User: The target is a regulatory helix-turn-helix protein of the LysR family, from Pseudomonadota.

Target sequence: MGLDDALIFTRVVEQHSFTSAAVTLGMQKSTVSRRIAQLEERLGVRLLNRTTRKLRLTEVGQAYYERCRQIM

Starting nanobody, numbered sequentially along the chain: EVQVVESGGGLVQPGGSLRLSCAASGFSSSYSIIYMGWYRQAPGNQHERVAIIITEDVTGYPDSVKGRFTISRDNAKNTGYLQMNSLKSEDTAVYYCATVLLDGNLSLKIYWGQGTQVTVSS

In silico complex, binder last:
């Protein structure tokens, strides 16, 4: 669960696209989006800004991404 | 197991000050604290975030407390602090600390303390 979420999230961030990440991971776009949304719901905070046309990290999302990159 | 424990609440008069502490423990050095935040809840209201500090010492406050509240962190003790100055009756609430941890398996999870009561009254 944790490693899979980290992989999904980092791919979305690195490719700046849910669609591109989904293709790379061999997943449906809806599944990628749902997994990230479920993680955000459990945490009570957003990791990605959902309201812009350009994908952006929140402050928490940036910290998570940086730590994931160090470990992976 | 992971524990988050608040302390420092109490009764104070308007204009007074309190300092809250949030101690996170029960996890190995392979864990990372991604985020510590302070939230408050008065009876009948939803939780309101009043301060956040991230692992790179980025802080944030809503307008309702900006300039009066200051969050800080002692990384060696895994402890966060909320200095509350110029307290008003509307600051009366139970204050909760939330700590977001990333474990060694890259699992991200939020942990809440039990809350500490702050009462601002004459």

Model: All structures and effects on binding described here come from computational prediction, not laboratory measurement.

User: Does the nanobody replacement E56G reduce its hold on the target?

Model: Yes, the predicted hold is reduced. The binder's E56, in CDR2, has no steady target contact, so contacts do not explain the loss. The mutant cannot be placed reliably on the target, and the starting design remains the template, the best so far on which each mutant is built.

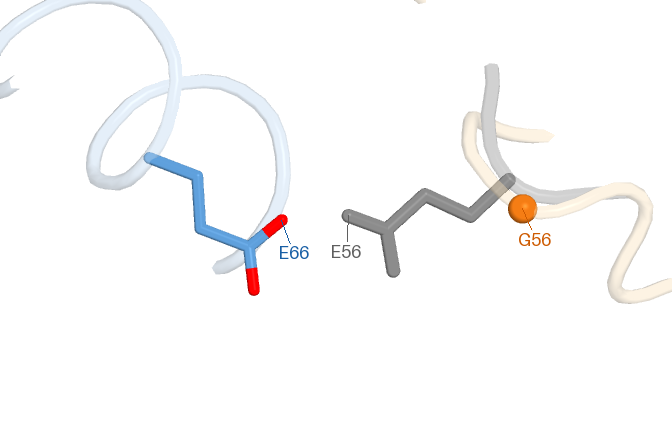
E56G overlaid on the template's pose near target E66, with the old side chain gray, the new residue orange and target residues blue. Here and below, any dashes link polar atoms that lie close in one sampled model; the text goes by what most predictions agree on, which may be fewer bonds.

User: Is V58L/L102K a poorer binder than the template?

Model: Yes, it is predicted to be poorer. In the template, V58 in CDR2 rests against target E59, and L102 in CDR3 against target Y64 and R67. The mutant has no dependable binding position. Lysine may be repelled by the arginine, but neither replacement is tested alone.

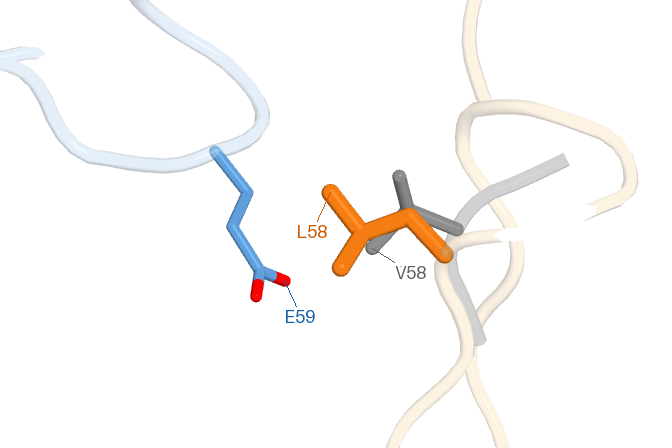
V58L overlaid on the template's pose, beside target E59.

User: After E56G/V58S/I110R, does binding go down?

Model: Yes, computed binding goes down, and the mutant's placement is uncertain. It repeats the unfavorable E56G, shrinks the side chain lying against target E59, and changes I110 in CDR3, which only grazes target R42 and L43. The three effects cannot be separated here.

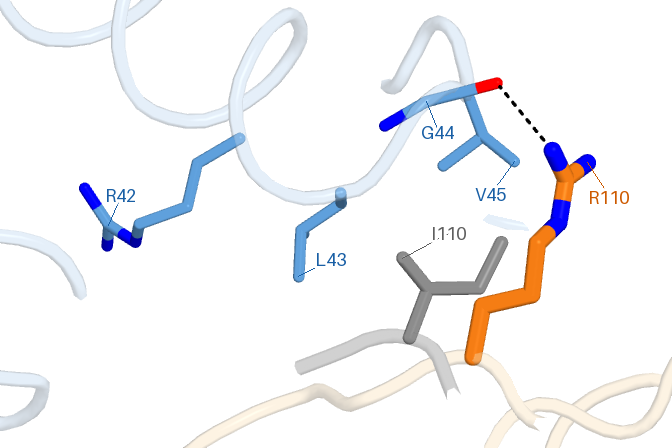
I110R with target R42, L43, G44 and V45.

User: Does L102Q/L108V loosen the hold?

Model: Yes, the modelled hold is looser, with no clear docking arrangement. Both CDR3 leucines originally touch target Y64, with L102 also meeting target R67 and L108 meeting target L39 and L43. Polar glutamine and shorter valine probably cover this largely hydrophobic patch less well.

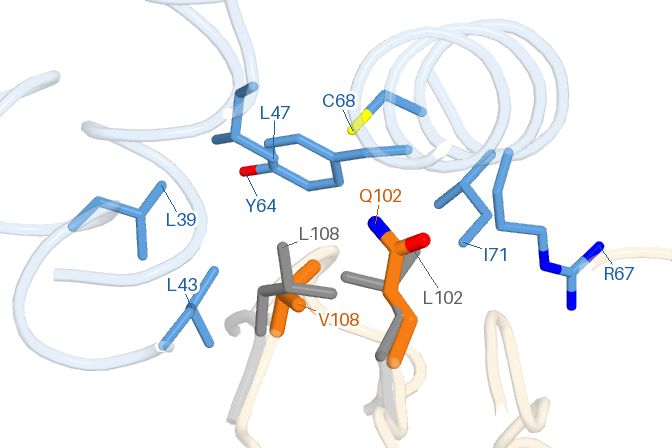
L102Q/L108V overlaid on the template's pose, among target L39, L43, Y64 and R67.

User: Is S32K a poorer binder than the template?

Model: Yes, it is expected to bind more poorly. The binder's S32, in CDR1, lies against target R67 and hydrogen bonds to it. The mutant's contacts are unresolved, but placing two positive charges together is a plausible cause.

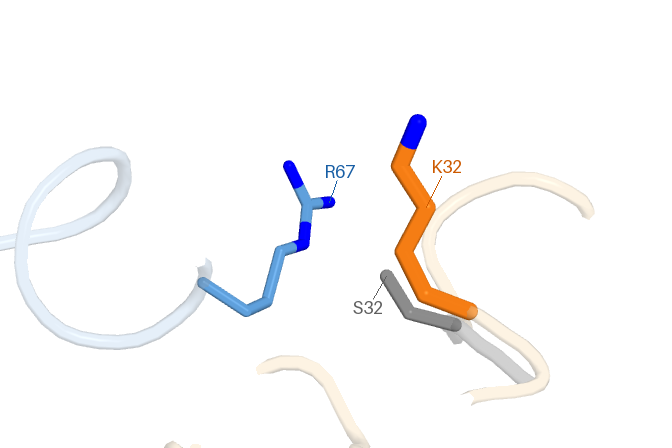
S32K overlaid on the template's pose, beside target R67.

User: With T55Q, does binding fall?

Model: Yes, predicted binding falls. The binder's T55, in CDR2, makes no consistent contact, and the mutant gives no trustworthy complex, so the cause is unclear.

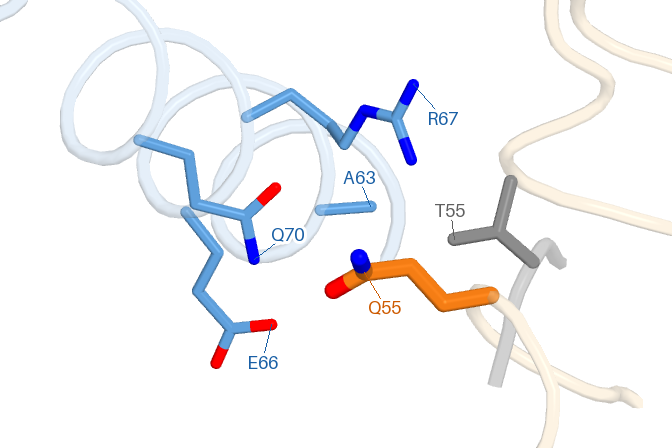
T55Q with target A63, E66, R67 and Q70.

User: Does I52M reduce the hold on the target?

Model: Yes, the computed hold is reduced, and the binding position becomes uncertain. I52 in CDR2 only brushes target V60. Its branched side chain might support the loop's shape, but that faint contact explains little.

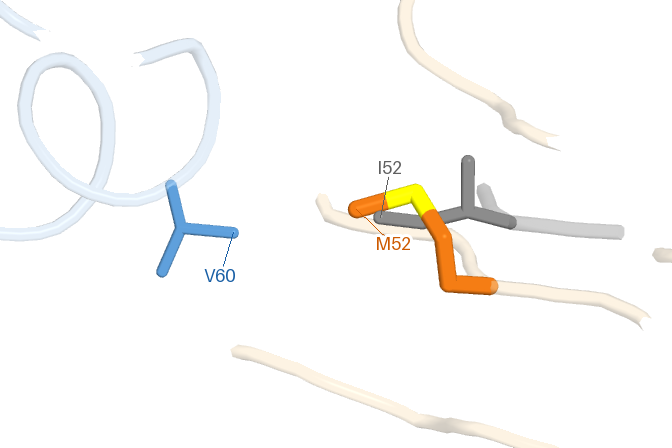
I52M beside target V60.

User: Is S32D/I110M a poorer binder than the template?

Model: Yes, a poorer one in the prediction. It replaces the serine bonded to target R67 and the isoleucine skimming target R42 and L43. Aspartate should suit a neighboring arginine, but no reliable structure shows such a pairing here, and neither replacement can be blamed alone.

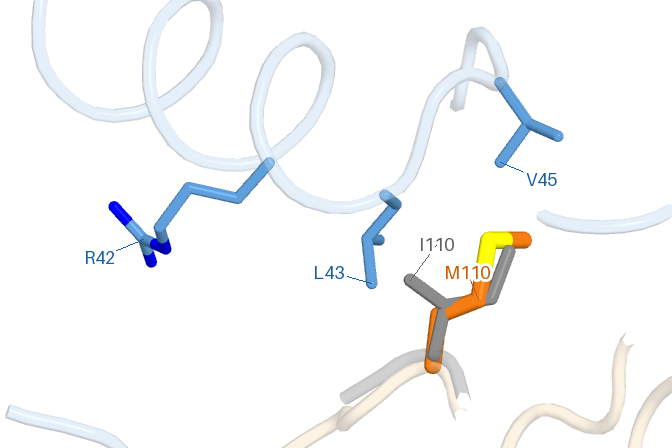
I110M overlaid on the template's pose, near target R42, L43 and V45.

User: After I110R alone, does binding go down?

Model: No, predicted binding goes up instead. Where isoleucine hardly reaches the target, arginine lies against target L43 and hydrogen bonds to its backbone. Its length and hydrogen bond donors seem to suit this helix end, where backbone carbonyls tend to be exposed. The earlier loss with E56G/V58S/I110R therefore likely involves the other replacements. I110R becomes the template.

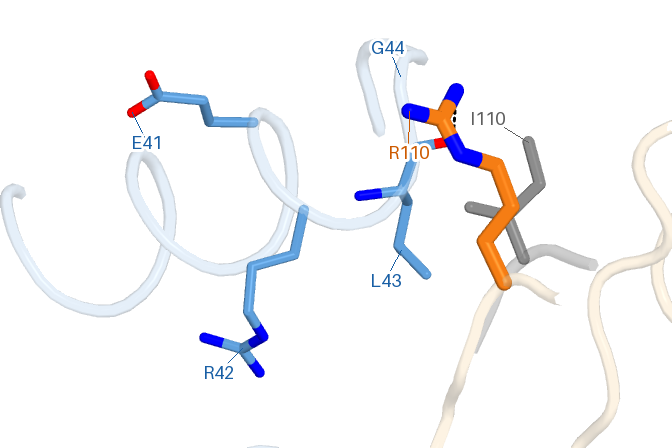
I110R with target E41, R42, L43 and G44.

User: Does S30T/I52V/L106R weaken the hold?

Model: Yes, the predicted hold is far weaker, with no settled placement. In the template, S30 in CDR1 grazes target R67 and I52 grazes target V45 and V60, while L106 in CDR3 nestles among target L3, A6, C68, I71 and M72. A bulky charge in those nonpolar surroundings may be costly, though its effect is not isolated.

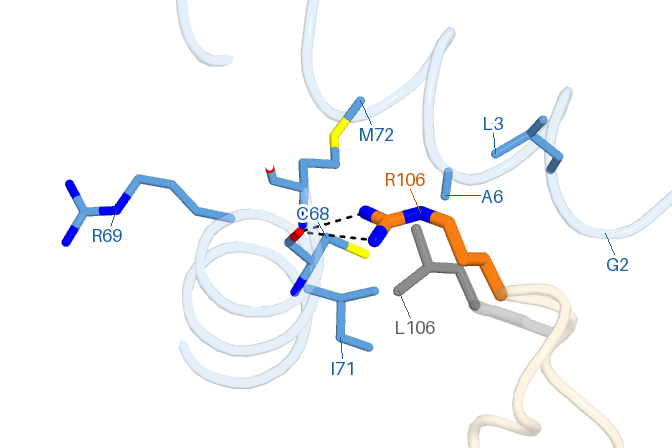
L106R among target L3, A6, C68, I71 and M72.

User: Is I34L/Y35F/L102I a poorer binder than the template?

Model: No, it is predicted to be a better binder. In CDR1, I34 only skims target V60 and A63, whereas L34 sits against target A63, Y64 and R67. F35 keeps the contacts with target V45 and V60 but loses the tyrosine's hydrogen bond to the target L43 backbone. I102 still meets target Y64 and R67.

The binder's unchanged L106 also gains contact with target R67 and a backbone hydrogen bond to target Y64. A closer fit along this helix may explain the gain, which belongs to the three replacements jointly. All enter the template.

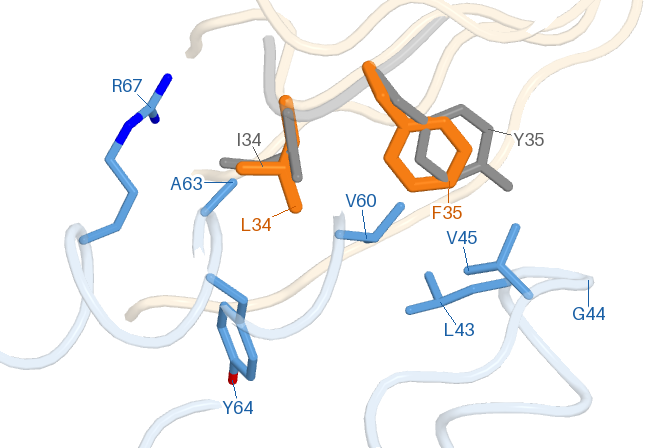
I34L/Y35F with target L43, V45, V60, A63, Y64 and R67.

User: After R110F, does binding drop?

Model: Yes, modelled binding drops sharply, and no dependable complex emerges. The phenylalanine side chain cannot donate the hydrogen bond that the binder's R110 makes to the target L43 backbone, which suggests that bulk alone is not enough here.

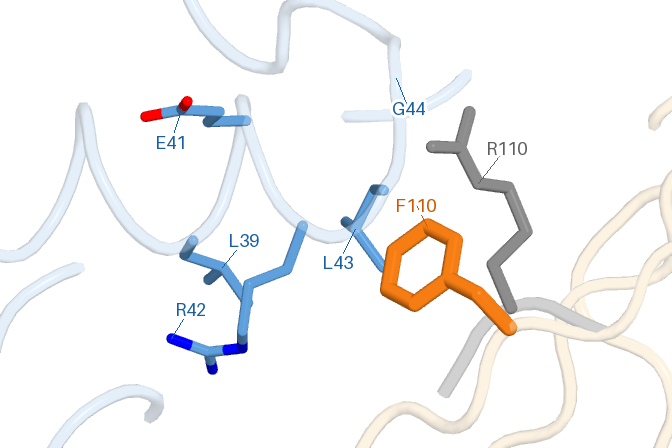
R110F overlaid on the template's pose, near target R42, L43 and G44.

User: Does S32D/L106G reduce the hold?

Model: No, the predicted hold becomes firmer. The binder's D32 rests against target R67 and forms a salt bridge where serine made a hydrogen bond. G106 gives up leucine's packing against target A6, R67, C68, I71 and M72, but keeps the backbone hydrogen bond to target Y64.

The charge pair may outweigh the lost packing, or glycine may relax the loop. Since S32D/I110M fares worse on the starting design, aspartate is no guarantee by itself. Both S32D and L106G join the template.

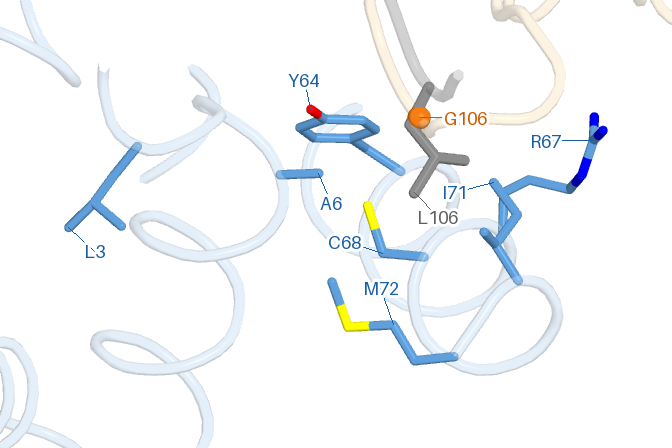
L106G with target A6, Y64, R67, C68, I71 and M72.

User: Is F35Y/R110I a poorer binder than the template?

Model: Yes, it is predicted to be far poorer. Both positions return to their starting residues. The binder's Y35 regains its hydrogen bond to the target L43 backbone and still touches target V45 and V60. However, R110 in this template bonds to the backbones of both target R42 and L43, which I110 merely brushes. Losing the arginine is the likelier cause, given the single replacements at that position.

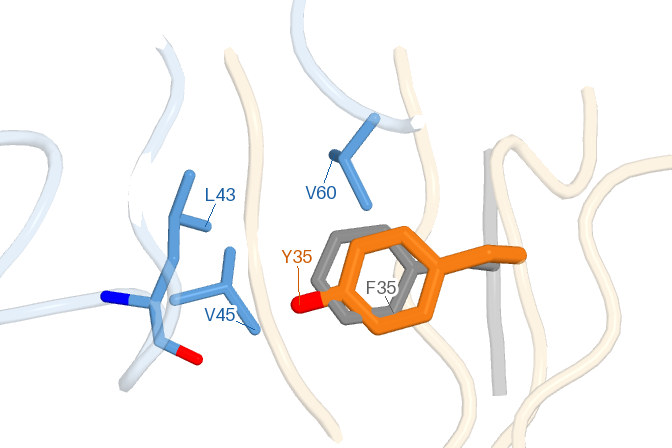
F35Y with target L43, V45 and V60.

User: After I52Q/R110E, does binding go down?

Model: Yes, computed binding goes down steeply. The binder's Q52 remains as marginal to target V45 and V60 as isoleucine. E110 loses the arginine's hydrogen bonds and scarcely reaches target R42 and L43. Glutamate cannot donate to backbone carbonyls, which probably matters, although I52Q may contribute.

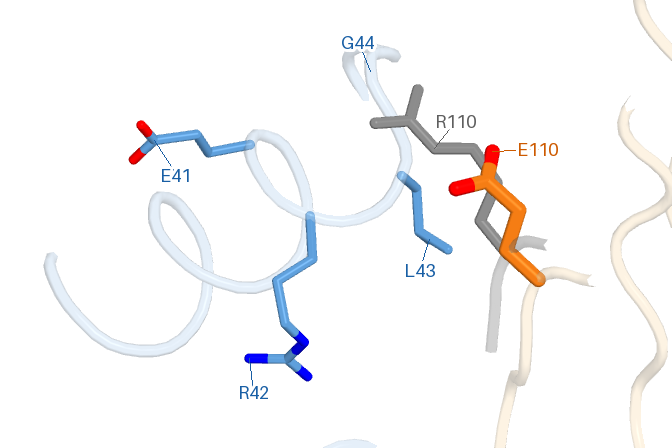
R110E with target E41, R42, L43 and G44.

User: Does T55D loosen the hold?

Model: No, the expected hold is about the same. Threonine has no steady contact, while the binder's D55 forms a salt bridge with target R67. That arginine gains packing with binder L34 but loses it with binder D32, so the changes may offset each other. The template keeps T55.

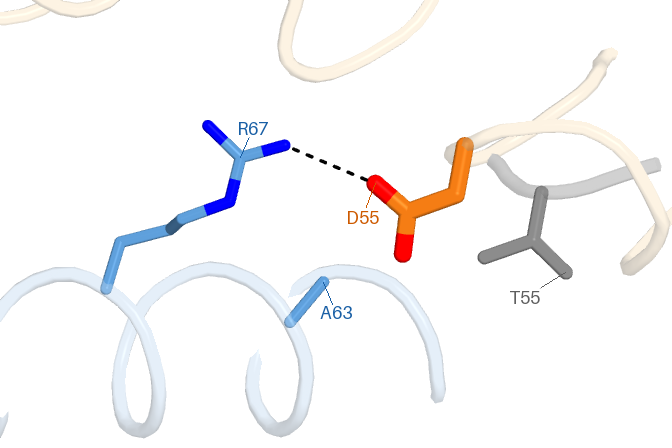
T55D with target A63 and R67.

User: Is N105S a poorer binder than the template?

Model: No, it is predicted to be roughly equivalent. At this CDR3 position, asparagine and serine both only graze target A6 and I71, so little changes at the interface. The template keeps N105.

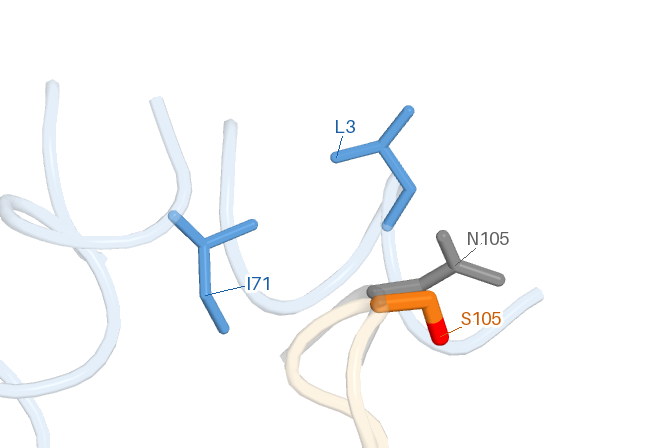
N105S with target L3 and I71.

User: Which design is best overall?

Model: The nanobody carrying S32D/I34L/Y35F/L102I/L106G/I110R. It is predicted to bind far better than the starting design, and its interface is modelled with confidence.

Its sequence: EVQVVESGGGLVQPGGSLRLSCAASGFSSSYDILFMGWYRQAPGNQHERVAIIITEDVTGYPDSVKGRFTISRDNAKNTGYLQMNSLKSEDTAVYYCATVLIDGNGSLKRYWGQGTQVTVSS

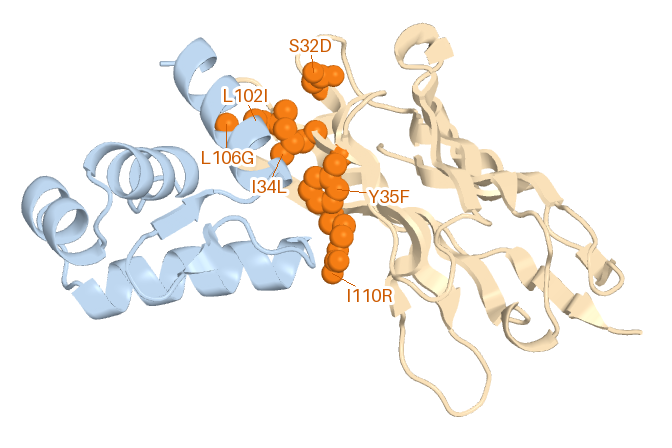
The whole final complex, with the target pale blue, the binder pale orange and side chains that differ from the start as orange spheres.

User: What does this target want from a binder?

Model: The predictions favor a hydrophobic center flanked by polar anchors. The best-supported anchor is arginine at binder position 110, hydrogen bonding to the backbone of target R42 and L43. The other is aspartate at binder position 32, paired with target R67, though its benefit appears only alongside L106G.

In the center, they favor nonpolar binder side chains: L34 against target A63 and Y64, F35 against target V45 and V60, V100 and L108 against target L43, and I102 and L108 against target Y64. The binder's I54 and V58 add packing around target E59. Binder position 106 can be as small as glycine and keep its backbone hydrogen bond.

They disfavor replacing the binder's R110 with a nonpolar or acidic residue, and placing lysine near target R67. On evidence from combined replacements only, they also disfavor polar residues at binder position 102, arginine at 106 and a shorter side chain at 108. Finally, I52M, T55Q and E56G each lower predicted binding, so CDR2 positions with little target contact cannot be assumed free to change.